# Mutating a nanobody against a HIT family protein

A proline sits beside an isoleucine in a loop of a HIT family protein from the Parcubacteria group, offering its rigid, nonpolar ring to a binder. The surrounding site mixes further isoleucines with histidines and acidic residues. The binder here is a nanobody (VHH).

Target sequence: MASNTKEPVHEKREECIFCAIAARSIPAEVVYEDENIIAFLDIHPHAPAHTVVIPKTHAATLLDLPEKDLQPLFTAVKKITRALLAAVAADGMTIGINHGKAAGQAIPHLHVHLMPRFRGDGGGSLHSVVRNVPQEPLEKLAARVRESLQSLS

Starting nanobody: QVQLQESGGGLVQAGGSLRLSCAASGQIFDIYAIGWFRQAPGKEREFVALILLINGKTYYADSVQGRFTISRDNAETTVYLQMNSLKPEDTAVYYCAAIYMGTTSPGSKSFYWGQGTQVTVSS

Here is the predicted structure of the unmutated complex.
């Protein structure tokens, strides 16, 4: 499929289903759209009104998203979260990003999951998603992280 | 990989009907949706109709709503496009596409295309 617009995209936009949804070339249950962001219902929902929020610009992961698009993304996430809580009378929200294949990212286009939560819904918290207890002391790991952050500057 | 075999195109008079078929084979277990797209001379490829394989929900472009029906057989991954009340502006090469949501390798495509079948509607 070819796009009518010549937007600056570093990836193969025609090969990405989320790019196709953002261009409105493929139908989706869109609930929000602005200049930079589009959001639509997940069709494999884990909760009522399970929503996916994506940048229109193709970025495979958070690390690939241009700095200028970070604020529009999370501004939209905040707005949509408020709307979802009201729309389905949810008791809370699980907000998450699977970053990379090892974390379960199946579509290489950055997407933020918004999953409305309800008392008694049987779901867990982020603490139950990963079970890989560290073998090293916390202070050693913290020092390595701080050193890594310093080398980025 | 999935292989797609389109059939059923041809020449028809305005107001007539055609039925296109798309038979999917190969890696078919993970197909999310099968759809039809078309490309008229000098135009970009455009969406026509889509059926989700998980629940059978269908979607149509506004230009074909009420005239075209997408369906699938119960036992196979063959998808049909029944095209009724055809107009000259429906003339195009029609492509079947298999759409995947959960690819497992980097760079894997979400869309896989057939070779296309020509539909020509004479006035």
């Amino acid at each position: 499929m070819a796009s009518n617009t010549k937007e600056p995209v570093h990836e193969k936009r025609e090969e990405c289903i989320f790019c196709a949804i953002a261009a409105r070339s493929i139908p989706a249950e869109v609930v929000y759209e602005d200049e930079n962001i589009i959001a639509f219902l997940d069709i494999h929902p884990h909760a009522p009104a399970h929503t996916v929020v994506i940048p229109k610009t193709h970025a495979a992961t958070l690390l690939d998203l241009p700095e200028k698009d970070l604020q529009p993304l999370f501004t939209a996430v905040k707005k949509i979260t408020r709307a979802l809580l009201a729309a389905v009378a949810a008791d809370g929200m699980t907000i998450g990003i699977n970053h990379g294949k090892a974390a379960g990212q199946a579509i290489p286009h950055l997407h933020v999951h918004l999953m409305p939560r309800f008392r008694g819904d049987g779901g867990g918290s982020l603490h139950s998603v990963v079970r890989n207890v560290p073998q090293e002391p916390l202070e050693k790991l913290a020092a390595r992280v701080r050193e890594s952050l310093q080398s980025l500057s | 990989q999935v292989q797609l075999q389109e059939s059923g195109g041809g020449l028809v008079q305005a107001g007539g009907s055609l039925r296109l078929s798309c038979a999917a084979s190969g890696q078919i277990f993970d197909i999310y949706a099968i759809g039809w797209f078309r490309q008229a001379p000098g135009k970009e490829r455009e969406f026509v109709a889509l059926i989700l394989l998980i629940n059978g929900k269908t979607y149509y472009a506004d230009s074909v709503q009420g005239r075209f029906t997408i369906s699938r057989d119960n036992a196979e991954t063959t998808v049909y496009l029944q095209m009724n009340s055809l107009k000259p502006e429906d003339t195009a090469v029609y492509y079947c596409a298999a759409i995947y949501m959960g690819t497992t390798s980097p760079g894997s495509k979400s869309f896989y295309w057939g070779q296309g079948t020509q539909v020509t509607v004479s006035s």

All structures and changes in binding described here are computed by a model that evaluates predicted interfaces, and none is measured. Numbering is sequential along each chain and follows no antibody scheme.

At the start, nanobody residues F47 (framework), L50 and Y59 (both CDR2) gather around target P27, while framework F37 meets target I26. In CDR3, I99, M101 and F111 lie against target I17. In CDR2, L52 and I54 reach target I43 and H44, respectively. Each mutant is made from the running best, initially this design.

## Y100R

Y100R is predicted to be neutral, so the running best is unchanged. Neither tyrosine nor arginine holds a steady contact with the target from this CDR3 position, which probably explains why the added charge matters little in this pose.

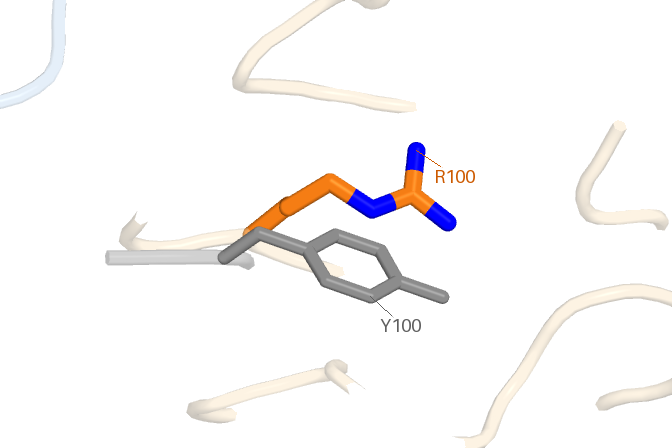
Y100R is shown with the old side chain gray and the new one orange; target residues, blue in close-ups, are too distant to appear here. Throughout, dashed lines are the polar contacts of just the one model drawn; the discussion ignores those that don't recur across predictions.

## Y32F+M101Y

Y32F+M101Y ranks about level with the running best and is not kept. In CDR1, Y32 touches target I17 and I43, whereas phenylalanine retains only I43. In CDR3, replacing M101 with tyrosine trades target I17 and F18 for I43 and H44, while preserving I107. The gains and losses may roughly cancel.

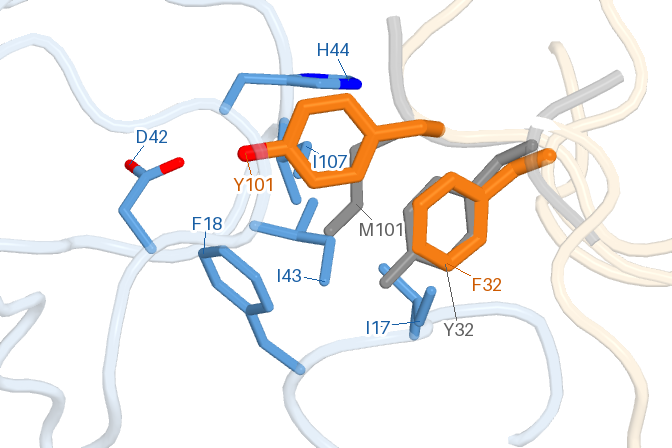
Y32F+M101Y is shown with target I17, F18, I43, H44 and I107.

## S105R+S110Y

S105R+S110Y is expected to hurt binding. Of these CDR3 residues, S105 has no steady partner, but S110 hydrogen-bonds to the backbone of target E15. The mutant cannot be placed reliably, so its contacts are unknown. A bulky ring may disturb the close approach of the two backbones, although the arginine could also be responsible.

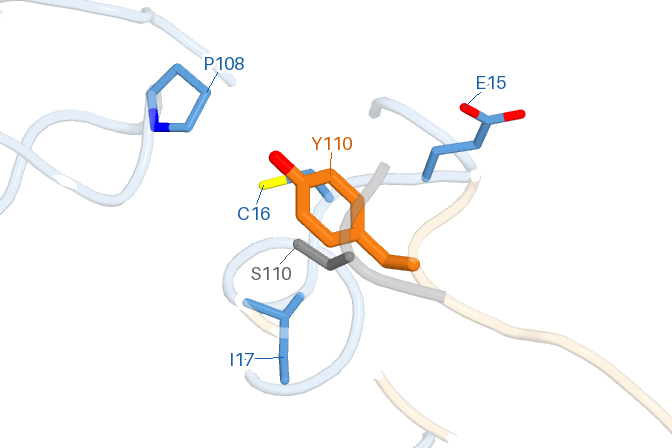
S110Y is shown with target E15, C16, I17 and P108.

## L50R

L50R scores below the running best. The CDR2 leucine rests against target P27, and with arginine the model finds no convincing arrangement. A long, charged side chain probably suits the nonpolar proline ring poorly, since burying a charge without a partner is costly.

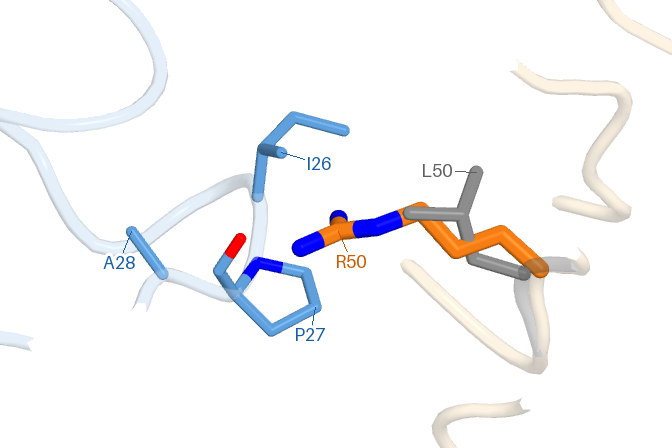
L50R is laid onto the earlier design's pose, beside target I26, P27 and A28.

## L50T+S110T

L50T+S110T is predicted to be deleterious. It alters both the leucine against target P27 and the serine bonded to target E15, leaving the pose uncertain. Threonine offers less nonpolar surface than leucine and is bulkier near the backbone than serine, so either mutation could account for the loss.

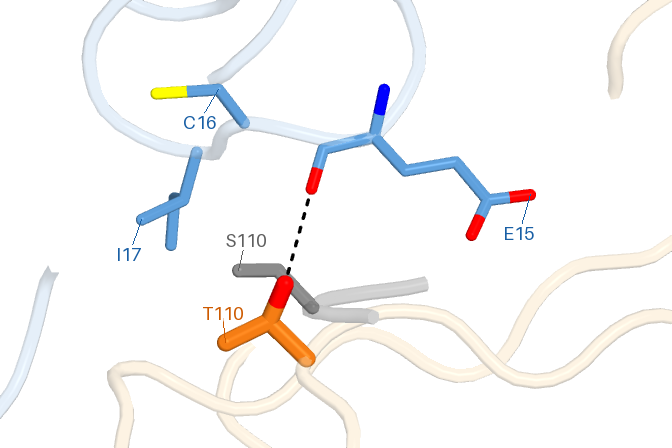
S110T is shown with target E15, C16 and I17.

## I54R+K109Q

I54R+K109Q is predicted to be neutral and is not carried forward. In CDR2, arginine preserves the isoleucine's contact with target H44 and adds a hydrogen bond to it. In CDR3, K109 lies against target E15, which the shorter, uncharged glutamine only grazes. The effects may offset each other, or both may be small.

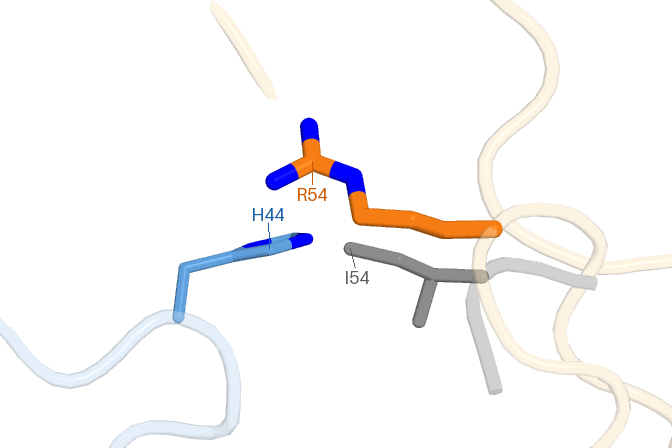
I54R is shown with target H44.

## Y59D

The Y59D mutant is expected to be a weaker binder. The CDR2 tyrosine lies against target P27, and aromatic rings generally pair well with proline. With aspartate, no dependable pose emerges. Losing the ring is a likely cause, and a negative charge near target E29 may add repulsion.

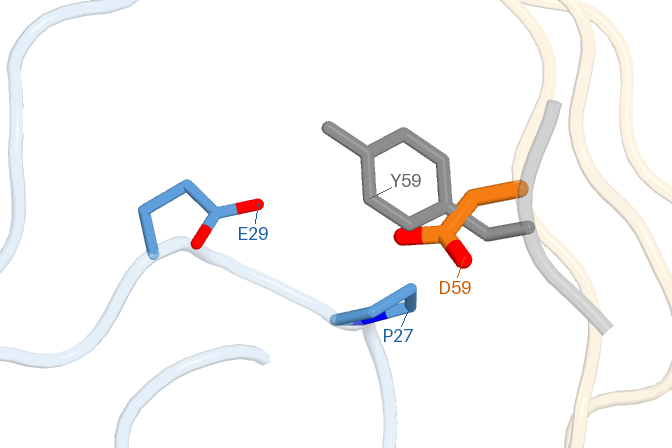
Y59D is shown with target P27 and E29.

## I31R

I31R is predicted to be beneficial and becomes the running best. The CDR1 isoleucine has no lasting contact, whereas the longer arginine reaches target H44, and the pose shifts. Nanobody D30 gains a backbone hydrogen bond to target H44, and nanobody T103 gains a hydrogen bond to target D42. In exchange, nanobody Y32 leaves target I17 and I43, and nanobody M101 leaves target I107.

This single mutation earns the credit, but its benefit may come as much from the rearranged polar contacts as from the arginine's own.

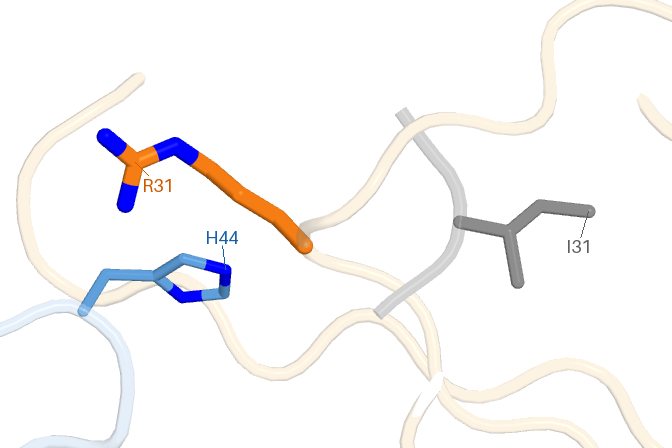
I31R is shown beside target H44, with the old binder laid onto the new pose.

## L50I+L52D

L50I+L52D ranks far worse than the running best, which now carries I31R. The two CDR2 leucines cover target P27 and I43, respectively, and the mutant has no trustworthy placement. Aspartate against a hydrophobic isoleucine is the more obvious mismatch, but the altered branching at position 50 may also contribute.

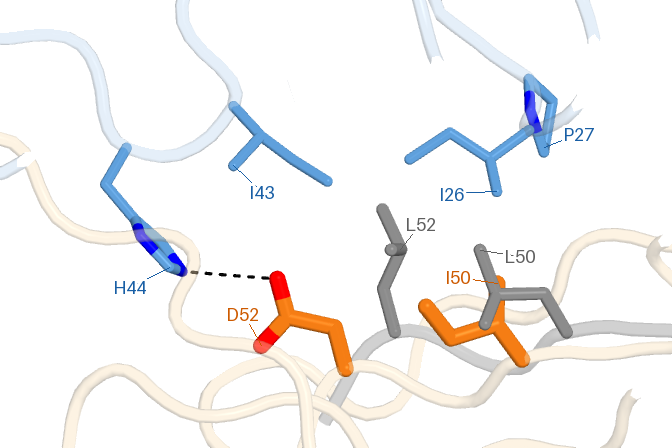
L50I+L52D is shown with target I26, P27, I43 and H44.

## Y59R+T103N

Y59R+T103N is predicted to be strongly deleterious. In the running best, Y59 touches target P27 and hydrogen-bonds to E29, while T103 in CDR3 touches target F18 and hydrogen-bonds to D42. The mutant's contacts cannot be assigned. Arginine lacks the aromatic ring and asparagine places its polar groups differently from threonine, so both patches may suffer.

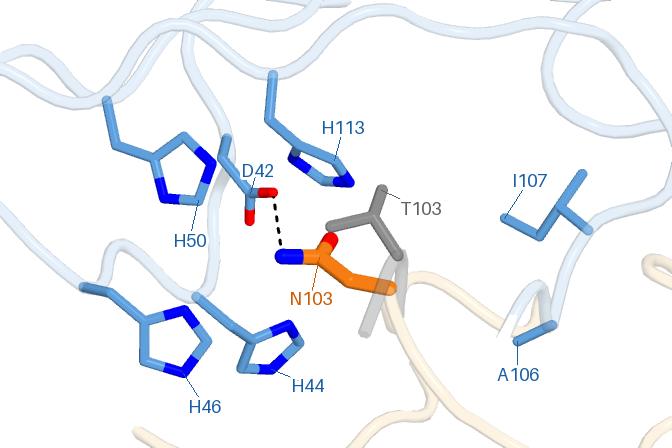
T103N is shown among target residues including D42, H44, H46 and H113.

## T104G+F111L

T104G+F111L scores far below the running best. In CDR3, T104 only brushes target H46, G104, A106 and H113, whereas F111 nestles against target E15, C16, I17 and I26. The model cannot settle the mutant on the site. Leucine may fill the ring's space poorly, and glycine may loosen the loop.

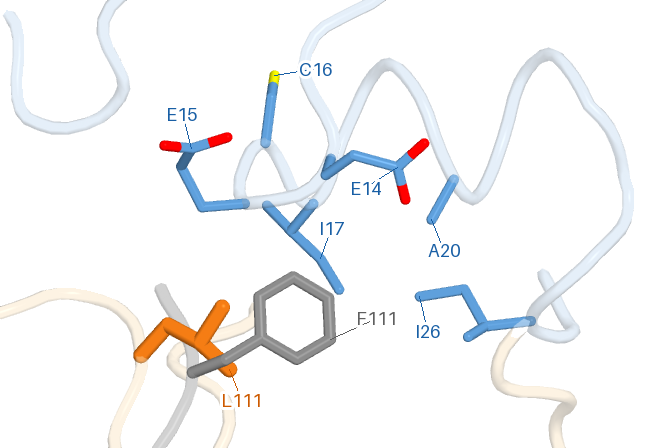
F111L is shown with target E15, C16, I17, A20 and I26.

## L52V+Y59R

L52V+Y59R is expected to be a much weaker binder. Its pose is unresolved, so only the old contacts offer clues. Valine may fall short of target I43, which L52 reaches. Arginine could in principle pair with target E29, yet both mutants containing Y59R fare badly, consistent with a need for the ring against target P27.

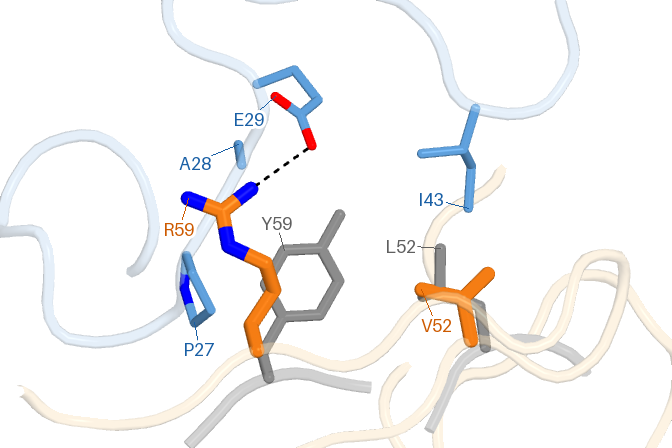
L52V+Y59R is shown with target P27, A28, E29 and I43.

## I99R+F111L

I99R+F111L is expected to hurt binding severely. Both original CDR3 side chains lie against I17, in a target helix, and no reliable pose remains after their replacement. Adding a charge while removing an aromatic ring plausibly disrupts this hydrophobic cluster. F111L again accompanies a large loss, though its own share is not isolated.

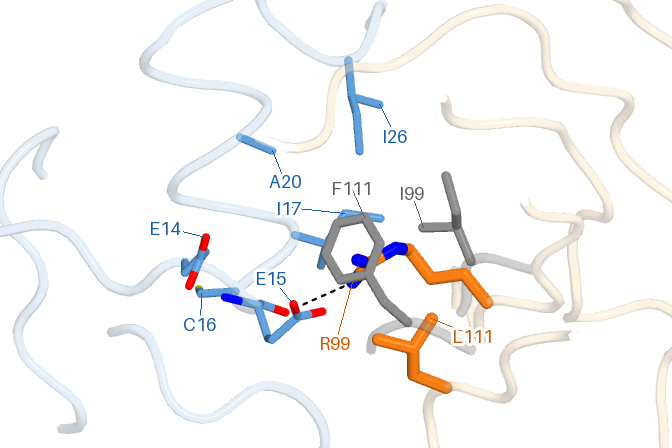
I99R+F111L is shown with target E15, C16, I17, A20 and I26.

## L52H+T103N

L52H+T103N ranks worse than the running best, and its binding geometry is uncertain. Histidine brings a polar ring to where L52 meets target I43, while asparagine may fail to reproduce the hydrogen bond from T103 to target D42. Either could explain the decline.

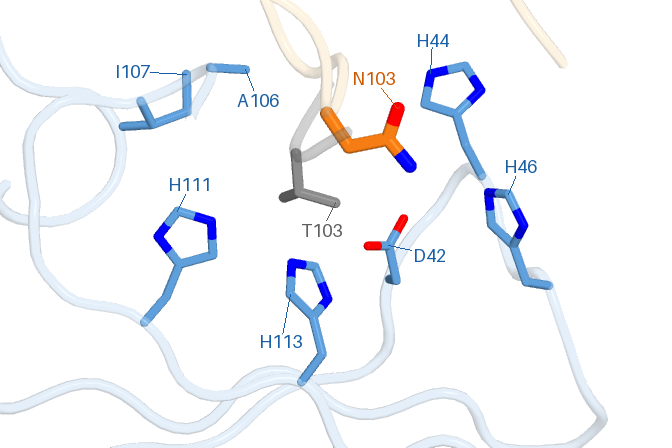
T103N is shown among target residues including D42, H44, H111 and H113.

## D30H+Y59F

D30H+Y59F is predicted to be deleterious, and the model offers no firm pose. Phenylalanine keeps a ring for target P27 but lacks the hydroxyl needed to bond to target E29. In CDR1, D30 makes a backbone hydrogen bond to target H44, which a new side chain could disturb indirectly. The loss therefore cannot be assigned to the hydroxyl alone.

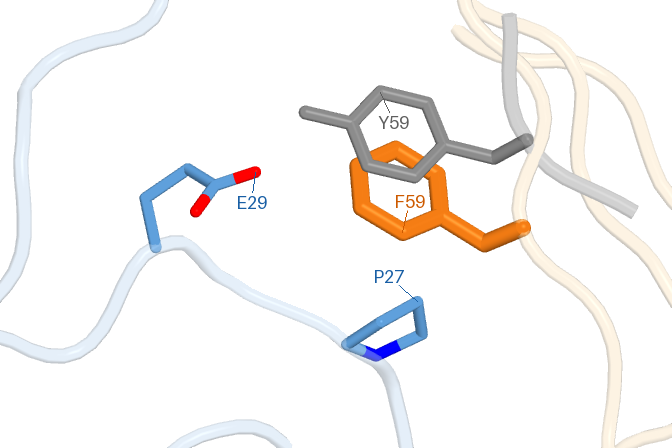
Y59F is shown with target P27 and E29.

## I54V+M101Y

I54V+M101Y scores far above the running best, and both mutations are carried forward. Valine preserves the CDR2 contact with target H44. In CDR3, M101 touches only target I43, whereas tyrosine also reaches I26 and hydrogen-bonds to the backbone of P27. Elsewhere, nanobody I99 gains contact with target I26, and nanobody D30 loses its backbone bond to target H44.

Tyrosine appears well suited here, with a ring for the isoleucines and a hydroxyl for the backbone. However, M101Y is neutral alongside Y32F in the starting design, where it makes different contacts. Any benefit may depend on the shifted pose or the accompanying mutation, and I54V may contribute in its own right.

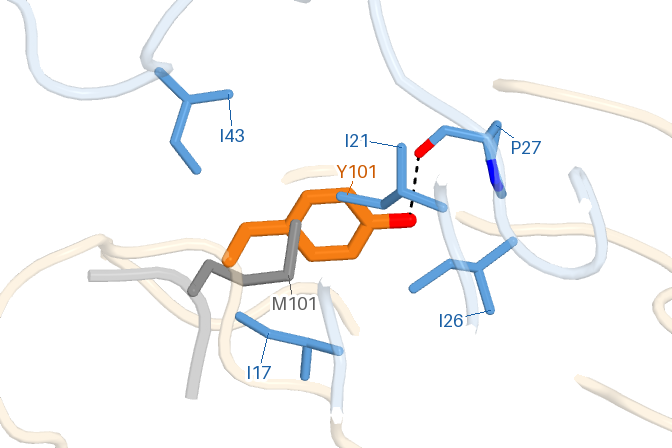
M101Y is shown with target I17, I21, I26, P27 and I43.

## I99L

I99L scores about the same as the running best, so isoleucine stays. Both isomers contact target I17 and I26, suggesting that this CDR3 position tolerates a change of shape when size and hydrophobicity are preserved.

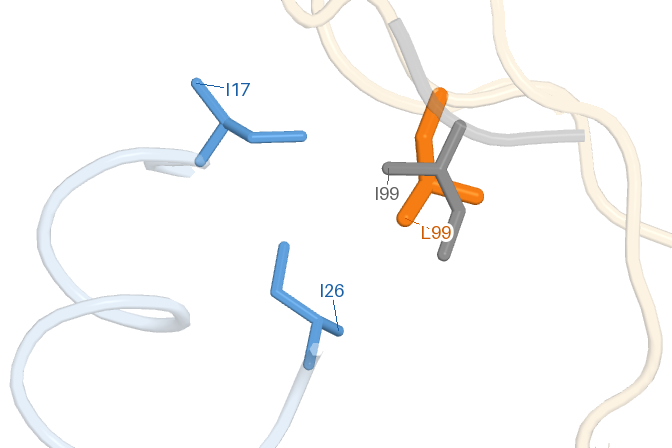
I99L is shown with target I17 and I26.

## Y100R+S105G

Y100R+S105G is expected to help, and the mutant becomes the running best. In CDR3, Y100 only skims target I17, whereas arginine lies against target I107, perhaps using its aliphatic stem. Nanobody position 105 remains in marginal contact with target A106. Nanobody S110 gains contact with target C16, while R31 and I99 lose their respective contacts with target H44 and I26.

Because Y100R alone is neutral in the starting design, the gain may reflect the changed surroundings, the backbone freedom of glycine, or both.

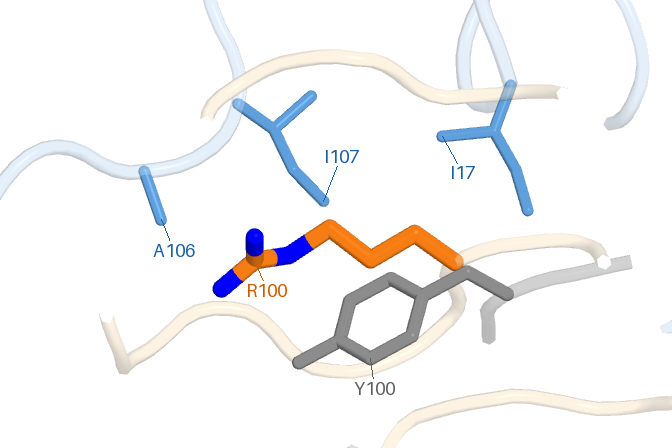
Y100R is shown with target I17, A106 and I107.

## I31R+I54V+Y100R+M101Y+S105G

The overall best design combines these five mutations. It ranks far better than the start, and its interface is predicted with confidence.

Final nanobody: QVQLQESGGGLVQAGGSLRLSCAASGQIFDRYAIGWFRQAPGKEREFVALILLVNGKTYYADSVQGRFTISRDNAETTVYLQMNSLKPEDTAVYYCAAIRYGTTGPGSKSFYWGQGTQVTVSS

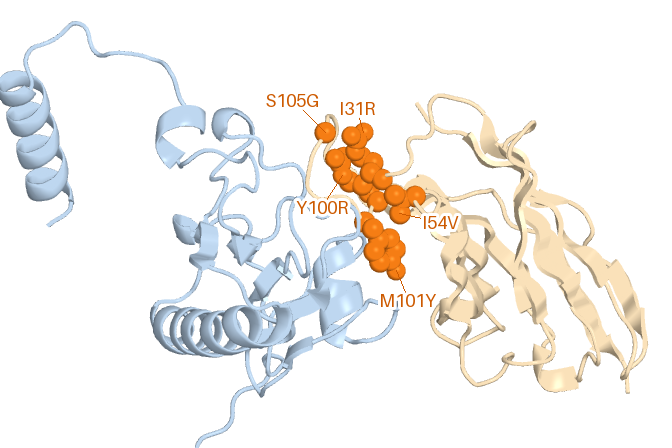
The final complex is shown with the target pale blue, the nanobody pale orange and the side chains that differ from the start as orange spheres.

## What this target wants from a binder

The predictions favor aromatic and aliphatic side chains over the target's nonpolar residues. Nanobody F47, L50 and Y59 surround target P27, F37 covers target I26, and F111 lies along target E15, C16 and I17. Nanobody Y101 spans target I17 and I43, while a compact valine at position 54 meets target I43 and H44.

They also favor well-placed hydrogen bonds around this core: from nanobody Y59 to target E29, T103 to target D42, D30 to target H44, and Y101 and S110 to the target backbone at P27 and I17, respectively. Arginine at nanobody position 31 appears to help by changing the pose, although its own contact does not persist. R100, against target I107, is favored together with G105.

The clearest things to avoid are arginine at nanobody position 50 and aspartate at 59, each predicted to hurt on its own beside target P27. Paired mutations argue less directly against polar or shorter residues at 52, a charge at 99, asparagine at 103, added bulk at 110 and loss of the ring at 111.